The target is a DUF2750 domain-containing protein from Micromonosporaceae.

Target sequence: MTTSAAHAAAFRRELPDAGEVWTVLEDGAYIAPHKRTGQRAMPFWSRQSRAQKVVAQVPAYQGLDVISIPLEEWLGDLLPWLIQEDILVGVNWSGNRATGYDVDPRQVIDWFVPSRVLG

Starting nanobody, numbered sequentially rather than by an antibody scheme: EVQLVESGGGLVQPGGSLTLSCAASGFTFSTSYMAWYRQAPGKKRELVAYITSDGSTNYMDSVKGRFTISRDNAKNSVYLQMNSLRAEDTAVYYCAKLLPGVTNPTEEFVEYWGQGTLVTVSS

A model of the two together, with the target as the first chain:
């Protein structure tokens, strides 16, 4: 199992119990860096400690504020906005370059709300 | 459909007070971040105040101590109490729904805008 696959599996396992999702703000605003494909992705972490590690280790993330979003606000408000803006979900990015899997927000909603009818 | 309907604007003398209201529909209000922006003629639209889903508030410096933002989740409404009004407060005031979590909400993080209500402060 790759490191990215292990972190993505941990995200899916940990998030329902945590009840909240972690991300970072730059001067009070969300960031969505461009990937090599040209698409943007917004980073999210299943634990505060995972986000804090990236802020501590990755120079581009130094000084960013770690915040949490309640899971229902993330699923019901922020992810629909990411769909509208064509922004991917960065899943538990890690390592010295803050890398990992980027997933379509529609698929992320499916992971956590399997009883909902996808429209 | 999402609707934000402002009311309460009008003409008021300097030193006077007004309460703006914004009735929201078409989204889950209790988890939303809500804001008031204003735009004076010929000026950029600027943030006045915002309120988080749990009721935490933030204000621009020039209105601190004079304006109070509040919310009533049972009525799906957000309010702006404006006291000690000054001529420079003259503007169209817009209710806005923000993305959750932001602490410096530029306009790019506004999801929906209201139609605006005019506040005129003049003697």
């Amino acid at each position: 199992m790759t490191t990215s696959a292990a972190h993505a599996a941990a995200f899916r396992r940990e998030l329902p119990d945590a009840g909240e999702v972690w991300t970072v703000l730059e001067d009070g605003a969300y960031i969505a860096p461009h990937k090599r494909t040209g698409q943007r992705a917004m980073p999210f972490w299943s634990r505060q400690s995972r986000a804090q590690k990236v802020v501590a280790q990755v120079p581009a993330y130094q000084g960013l504020d770690v915040i949490s979003i309640p899971l229902e606000e993330w699923l019901g408000d922020l992810l629909p906005w990411l769909i509208q803006e064509d922004i991917l979900v960065g899943v538990n990015w890690s390592g010295n370059r803050a890398t990992g899997y980027d997933v379509d927000p529609r698929q992320v909603i499916d992971w956590f709300v399997p009883s909902r009818v996808l429209g | 459909e999402v609707q934000l309907v402002e009311s309460g604007g009008g003409l008021v003398q300097p030193g006077g007070s007004l309460t703006l209201s914004c009735a929201a529909s078409g989204f889950t209000f209790s988890t939303s971040y809500m804001a008031w922006y204003r735009q004076a003629p010929g000026k950029k639209r600027e943030l006045v105040a915002y309120i988080t889903s749990d009721g935490s508030t933030n204000y621009m410096d020039s209105v601190k101590g004079r304006f109070t933002i509040s919310r009533d989740n049972a009525k799906n409404s957000v309010y702006l109490q404006m006291n000690s009004l000054r001529a420079e407060d003259t503007a169209v005031y817009y209710c806005a729904k923000l993305l959750p979590g932001v602490t410096n909400p530029t306009e790019e993080f506004v999801e929906y805008w209201g139609q605006g209500t005019l506040v005129t402060v003049s003697s």

All the structures and binding outcomes here are computed predictions, and none has been measured.

## Variant 1: V102F

We begin in the binder's CDR3 loop, where V102 rests against the target's Y30, and replace it with phenylalanine. The predicted consequence is that binding worsens sharply.

The variant cannot be placed reliably on the target, so we have no new contacts to inspect. The ring may be too bulky for the space beside Y30. The starting design remains our incumbent, the best so far.

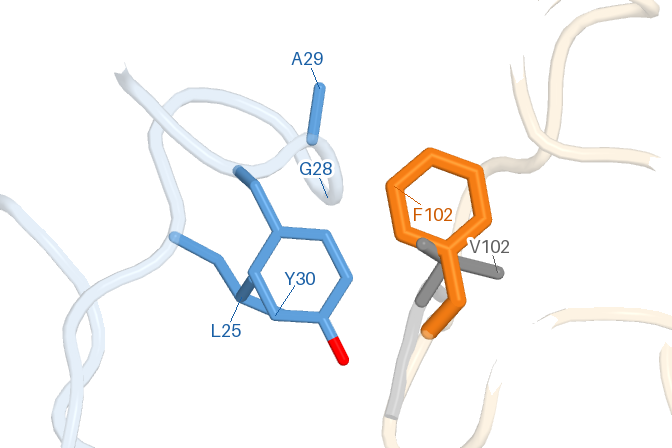
V102F, with the old side chain in gray, the new one in orange, and target residues L25, G28, A29 and Y30 in blue. Throughout, dashed lines are the polar contacts of just the one model drawn; the description keeps to bonds found in a majority of the models.

## Variant 2: E111S

E111, also in CDR3, holds its negative charge close to another, the target's D77. Under the E111S variant, interaction with the target is predicted to be favoured.

Serine hydrogen-bonds to D77, so a likely repulsion gives way to an attraction. Elsewhere, binder P100 shifts its packing from target D77 to I69, and binder E108 gains a backbone hydrogen bond to target W81. We carry E111S forward.

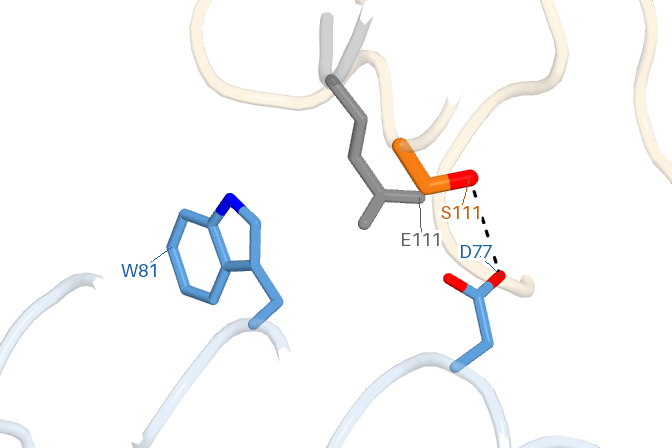
E111S beside target residues D77 and W81.

## Variant 3: V102W and F109M

Binder V102 touches the target's Y30, while F109 lies against the target's A29, Y30 and W81. Swapping in V102W and F109M is expected to leave a far weaker binder than the incumbent.

No trustworthy bound arrangement emerges. Tryptophan is the natural suspect, given what phenylalanine did there, but this pair cannot assign the blame. We keep neither.

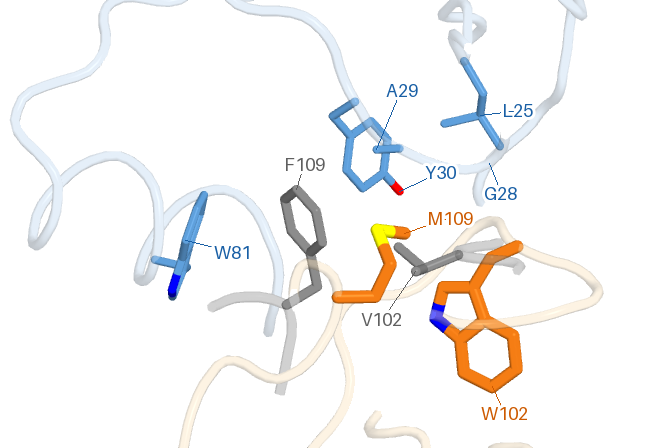
V102W and F109M among target residues L25, G28, A29, Y30 and W81.

## Variant 4: G101Y

G101 in CDR3 only grazes L25 and I67 on the target's strands. Carrying G101Y, the binder is predicted to attach about as firmly as the incumbent.

Yet the tyrosine reaches across target I67, I69, P70 and E73, and hydrogen-bonds to E73. Meanwhile, binder P100 moves from target I69 back to D77, and binder S111 loses its hydrogen bond to D77. The gains and losses may cancel, and the incumbent stays.

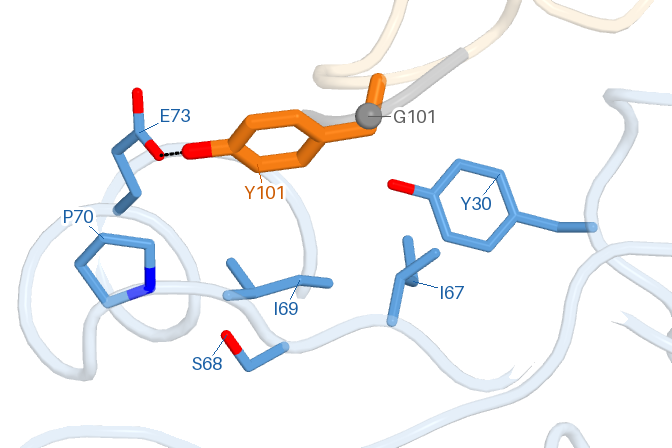
G101Y with nearby target residues, including I67, I69, P70 and E73.

## Variant 5: G101Y and F109M

Now G101Y, at the glycine that skims target L25 and I67, comes with F109M, at the ring lying on target A29, Y30 and W81. The direction of predicted binding is upward.

Methionine keeps the same partners, and tyrosine here packs only against target I67. Hydrogen bonds from binder T31 to target E73 and from binder S111 to target D77 disappear. Since G101Y alone changed little, F109M appears to help in its company, perhaps because a flexible chain fits this surface better. Whether it would help alone is unknown. Both substitutions join the incumbent.

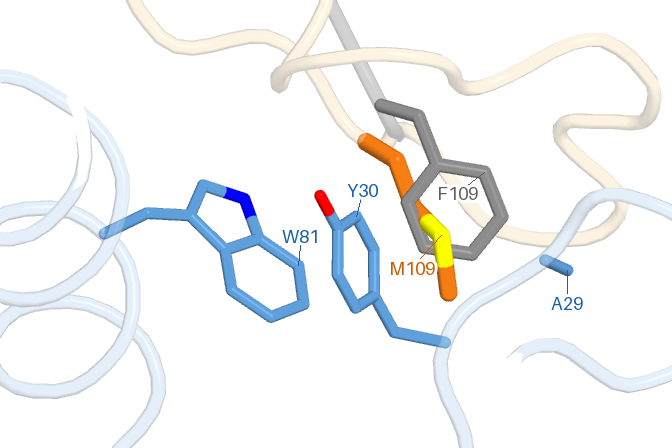
F109M against target residues A29, Y30 and W81.

## Variant 6: T103H and E107Q

Here we examine T103H and E107Q in CDR3. T103 shares a backbone hydrogen bond with the target's G28, and E107 forms a salt bridge with the target's R40. Computed binding is greatly diminished by the pair.

Histidine preserves the backbone bond and adds packing against G28, but glutamine makes no lasting contact. Losing the salt bridge is a plausible cause, although neither substitution is tested alone. Both are dropped.

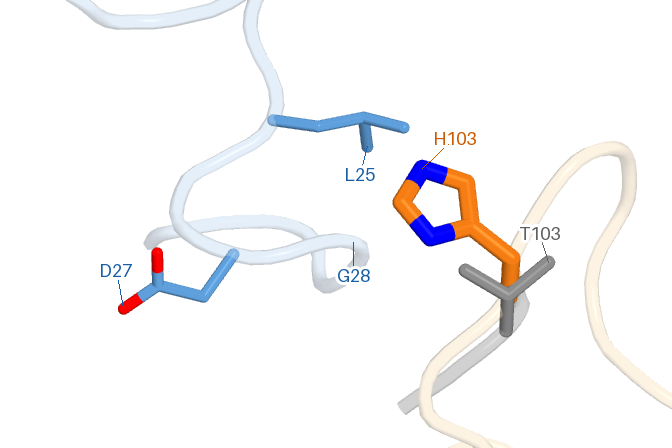
T103H near target residues L25, D27 and G28.

## Variant 7: V102I

We return to binder V102, on the target's Y30, and consider the consequences of isoleucine. Predicted binding improves.

The partner is still Y30. Isoleucine keeps valine's branch next to the backbone and adds a single carbon, so it may fill the space more snugly without the bulk of an aromatic ring. V102I goes into the incumbent.

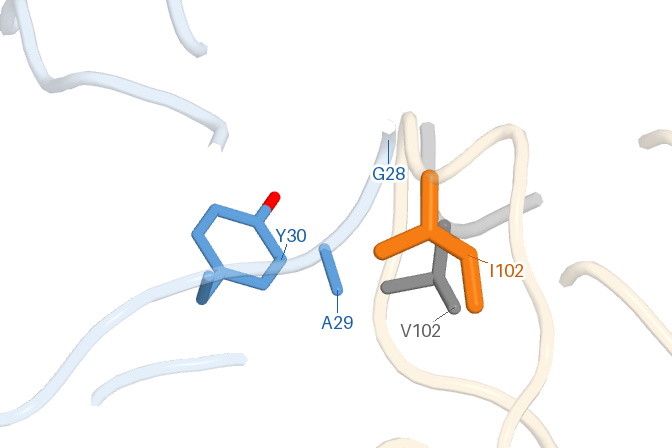
V102I beside target residues G28, A29 and Y30.

## Variant 8: L99F

L99 in CDR3 sits between the target's loop residue Y30 and its helical residues L78 and W81. With L99F, the modelled interaction is strongly disfavoured.

The binder no longer settles into a convincing position. Phenylalanine is hydrophobic too, but its broad, rigid ring probably does not fit where leucine does. We keep leucine.

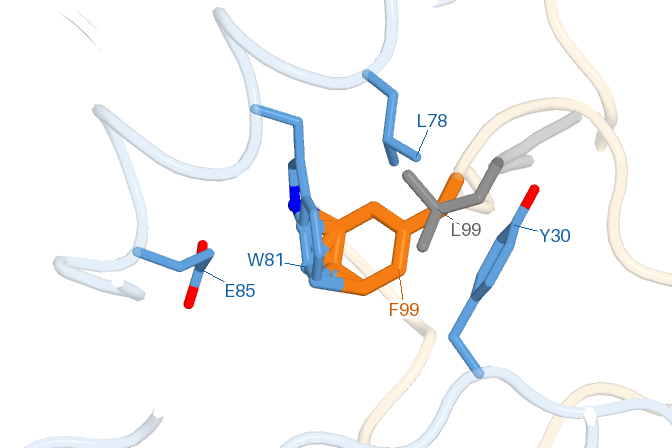
L99F among target residues Y30, L78, W81 and E85.

## Variant 9: T31I

Over in CDR1, T31 makes only glancing contact with the target's E73. Swapping in T31I is expected to leave a roughly equally good binder.

Isoleucine does pack against E73, but a hydrocarbon presumably gains little from lying beside a charged side chain. An added contact need not mean a better design, and the incumbent is unchanged.

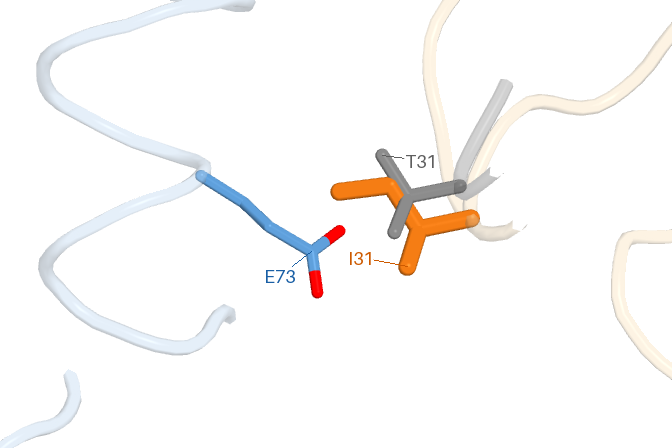
T31I next to target residue E73.

## Variant 10: L98I

L98 in CDR3 has no persistent contact with the target. Carrying L98I, the binder is predicted to attach more firmly.

Isoleucine has no persistent contact either, so the contacts do not explain the gain. One possibility is that its branching steadies the loop and helps position the binder's neighbouring K97 and L99. We carry L98I forward.

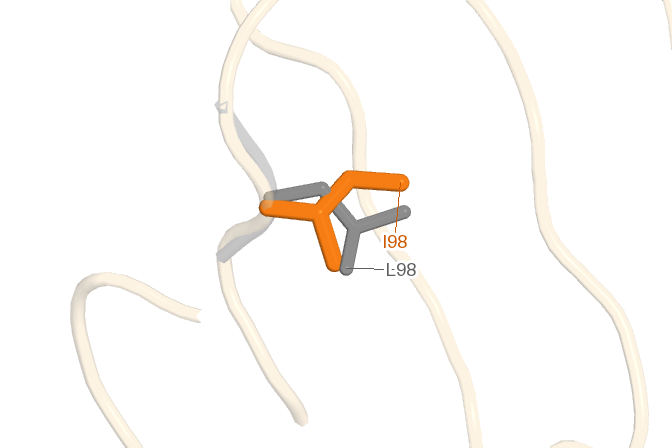
L98I, with no target residue close enough to be drawn.

## Variant 11: Y101E and M109F

In the incumbent, Y101 now lies on target I69, P70 and E73 and hydrogen-bonds to E73, while M109 touches target A29 and Y30. We make Y101E and M109F together. Predicted binding heads steeply downward.

There is no dependable complex to examine. Glutamate would remove the ring's packing and put a negative charge near E73, while M109F reverses an apparently helpful substitution. Either could contribute, and the incumbent stands.

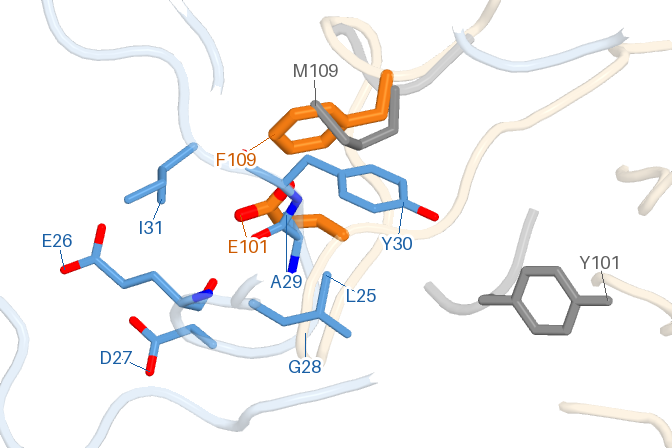
Y101E and M109F, laid onto the earlier design's pose, with target residues L25 through I31.

## Variant 12: L99I

Next we examine L99I, which changes the shape but not the size of the binder residue touching target Y30, L78 and W81. Modelled binding is much diminished by it.

Isoleucine holds on to Y30 and W81 but loses L78. Binder M109 trades target A29 for W81, and binder S111 loses its packing on W81. This suggests that leucine's particular branching lets it reach L78 while keeping the loop well seated. L99 stays.

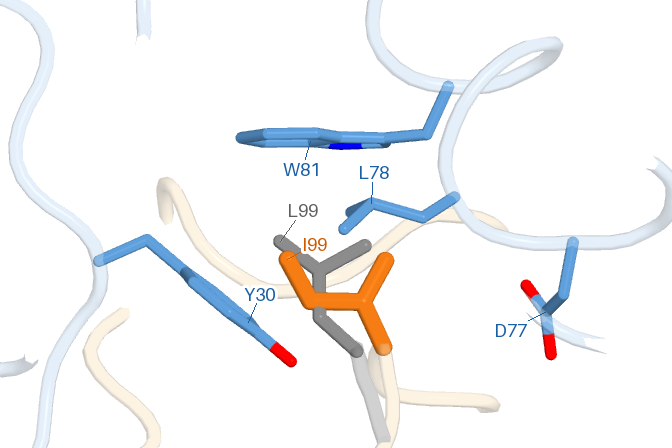
L99I with target residues Y30, D77, L78 and W81.

## Variant 13: I102L and E108D

Binder I102 leans on the target's Y30, and binder E108 just brushes its W81. The substitutions are I102L and E108D, and their predicted consequence is that binding worsens greatly.

Leucine still meets Y30 and aspartate still brushes W81, so the contacts offer no explanation. Moving the branch at 102 or shortening the acid at 108 might disturb the loop, but we cannot separate the two. Neither is kept.

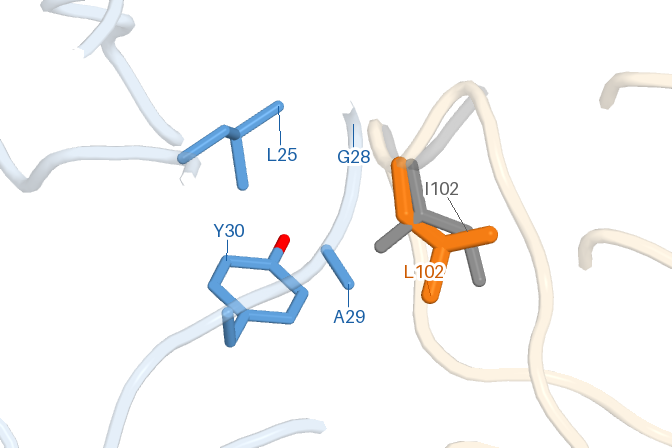
I102L near target residues L25, G28, A29 and Y30.

## Variant 14: L99Y

Binder L99, nestled among target Y30, L78 and W81, now becomes tyrosine. Under this variant, interaction is predicted to be heavily disfavoured.

As with phenylalanine, no credible binding geometry appears. Tyrosine brings similar bulk plus a hydroxyl to a largely nonpolar spot. Taken with the isoleucine result, this suggests a site that selects for shape as well as hydrophobicity. The incumbent keeps its leucine.

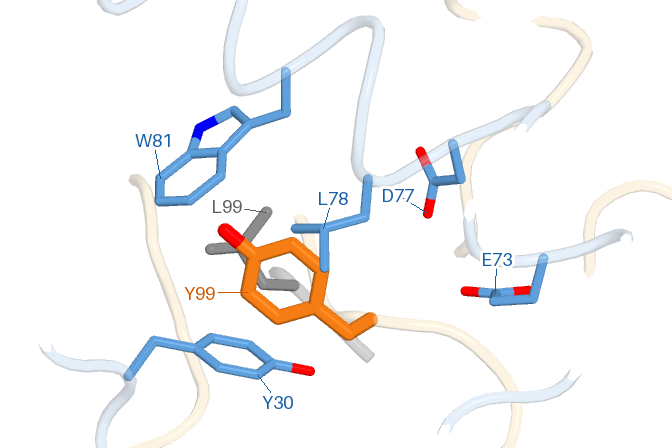
L99Y among target residues Y30, E73, D77, L78 and W81.

## Variant 15: N104H and S111R

Binder N104 hydrogen-bonds to the backbone of target D27 and G28 and packs against G28, while binder S111 now rests on target W81. Swapping in N104H and S111R is expected to leave a much weaker binder.

Arginine forms a salt bridge with target D77, bonds to the backbone of G76 and D77, and packs against D77, P80 and W81. Binder E108 also gains a backbone hydrogen bond to W81. But histidine retains only the backbone bond to G28, and binder T31 and M109 lose their packing on target E73 and A29, respectively. Those losses may outweigh the gains, or arginine itself may displace the loop. We discard both.

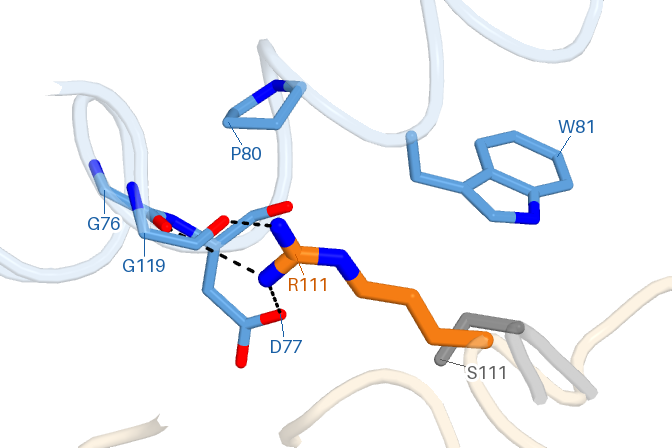
S111R with nearby target residues, including G76, D77, P80 and W81.

## Variant 16: V110I

V110 in CDR3 scarcely reaches the target's W81. Carrying V110I, the binder is predicted to attach far less firmly.

Isoleucine's contact with W81 is just as faint, and binder T31 loses its packing on target E73. That hardly explains so large a drop, though the extra carbon might alter how the loop sits against the nanobody itself. Valine stays.

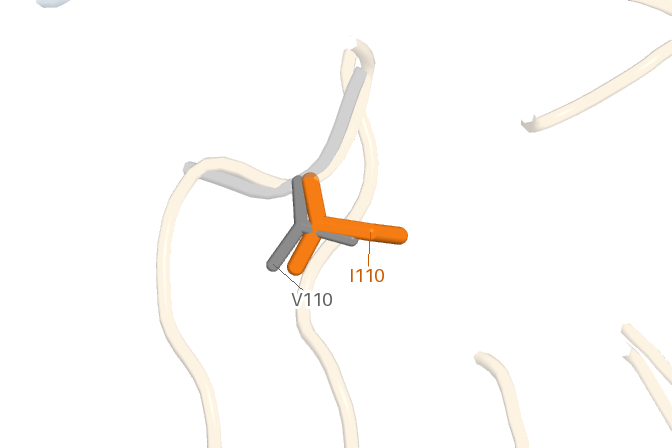
V110I, with no target residue near enough to be shown.

## Variant 17: S111K

Binder S111, lying against the target's W81, becomes lysine. The direction of predicted binding is sharply downward.

We might expect a positive charge to suit the nearby target D77, but the variant finds no well-defined position on the target. Since serine also outperformed glutamate, and the arginine variant fared poorly, small size may matter more here than complementary charge. Serine is retained.

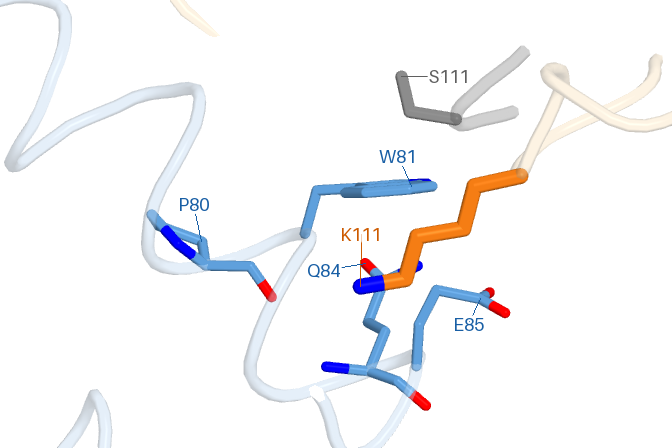
S111K, laid onto the earlier design's pose, with target residues P80, W81, Q84 and E85.

## What this target wants from a binder

The best design overall carries L98I, G101Y, V102I, F109M and E111S, all in CDR3. It is predicted to bind far better than the start, with a confidently modelled interface.

Final sequence: EVQLVESGGGLVQPGGSLTLSCAASGFTFSTSYMAWYRQAPGKKRELVAYITSDGSTNYMDSVKGRFTISRDNAKNSVYLQMNSLRAEDTAVYYCAKILPYITNPTEEMVSYWGQGTLVTVSS

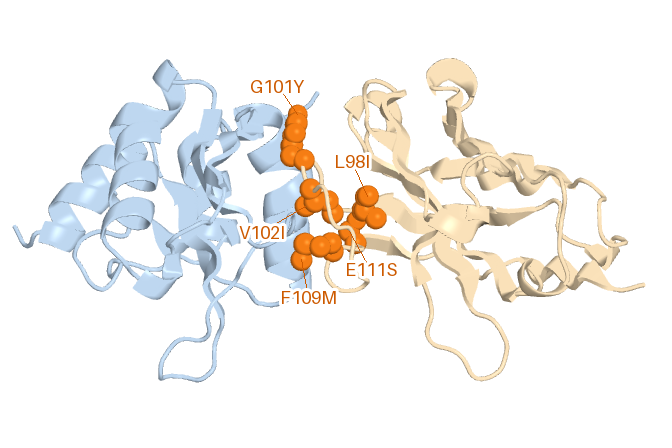
The whole final complex, with the target in pale blue, the binder in pale orange, and side chains that differ from the start as orange spheres.

The predictions favour a CDR3 that fits closely around the target's Y30, L78 and W81. On the binder, that means leucine at 99, isoleucine at 102, and methionine at 109 together with tyrosine at 101, which covers target I69, P70 and E73. They also favour a small, neutral serine at 111, and isoleucine at 98 and valine at 110, although those last two make little or no target contact.

Polar contacts surround this core. Binder K97 forms a salt bridge with target D77, the backbone of binder P100 bonds to target Y30, and binder T103 and N104 hold the target's loop backbone around D27 and G28. These look worth preserving, though none of those binder residues was changed on its own.

The predictions argue against aromatic rings at binder positions 99 and 102, isoleucine at 99 or 110, and long charged side chains at 111. Less certainly, because the evidence comes from paired substitutions, they discourage an acid at 101 and the loss of E107 or N104. Above all, they favour precise side-chain shape: a single added carbon or a shifted branch can change predicted binding more than a whole set of new contacts.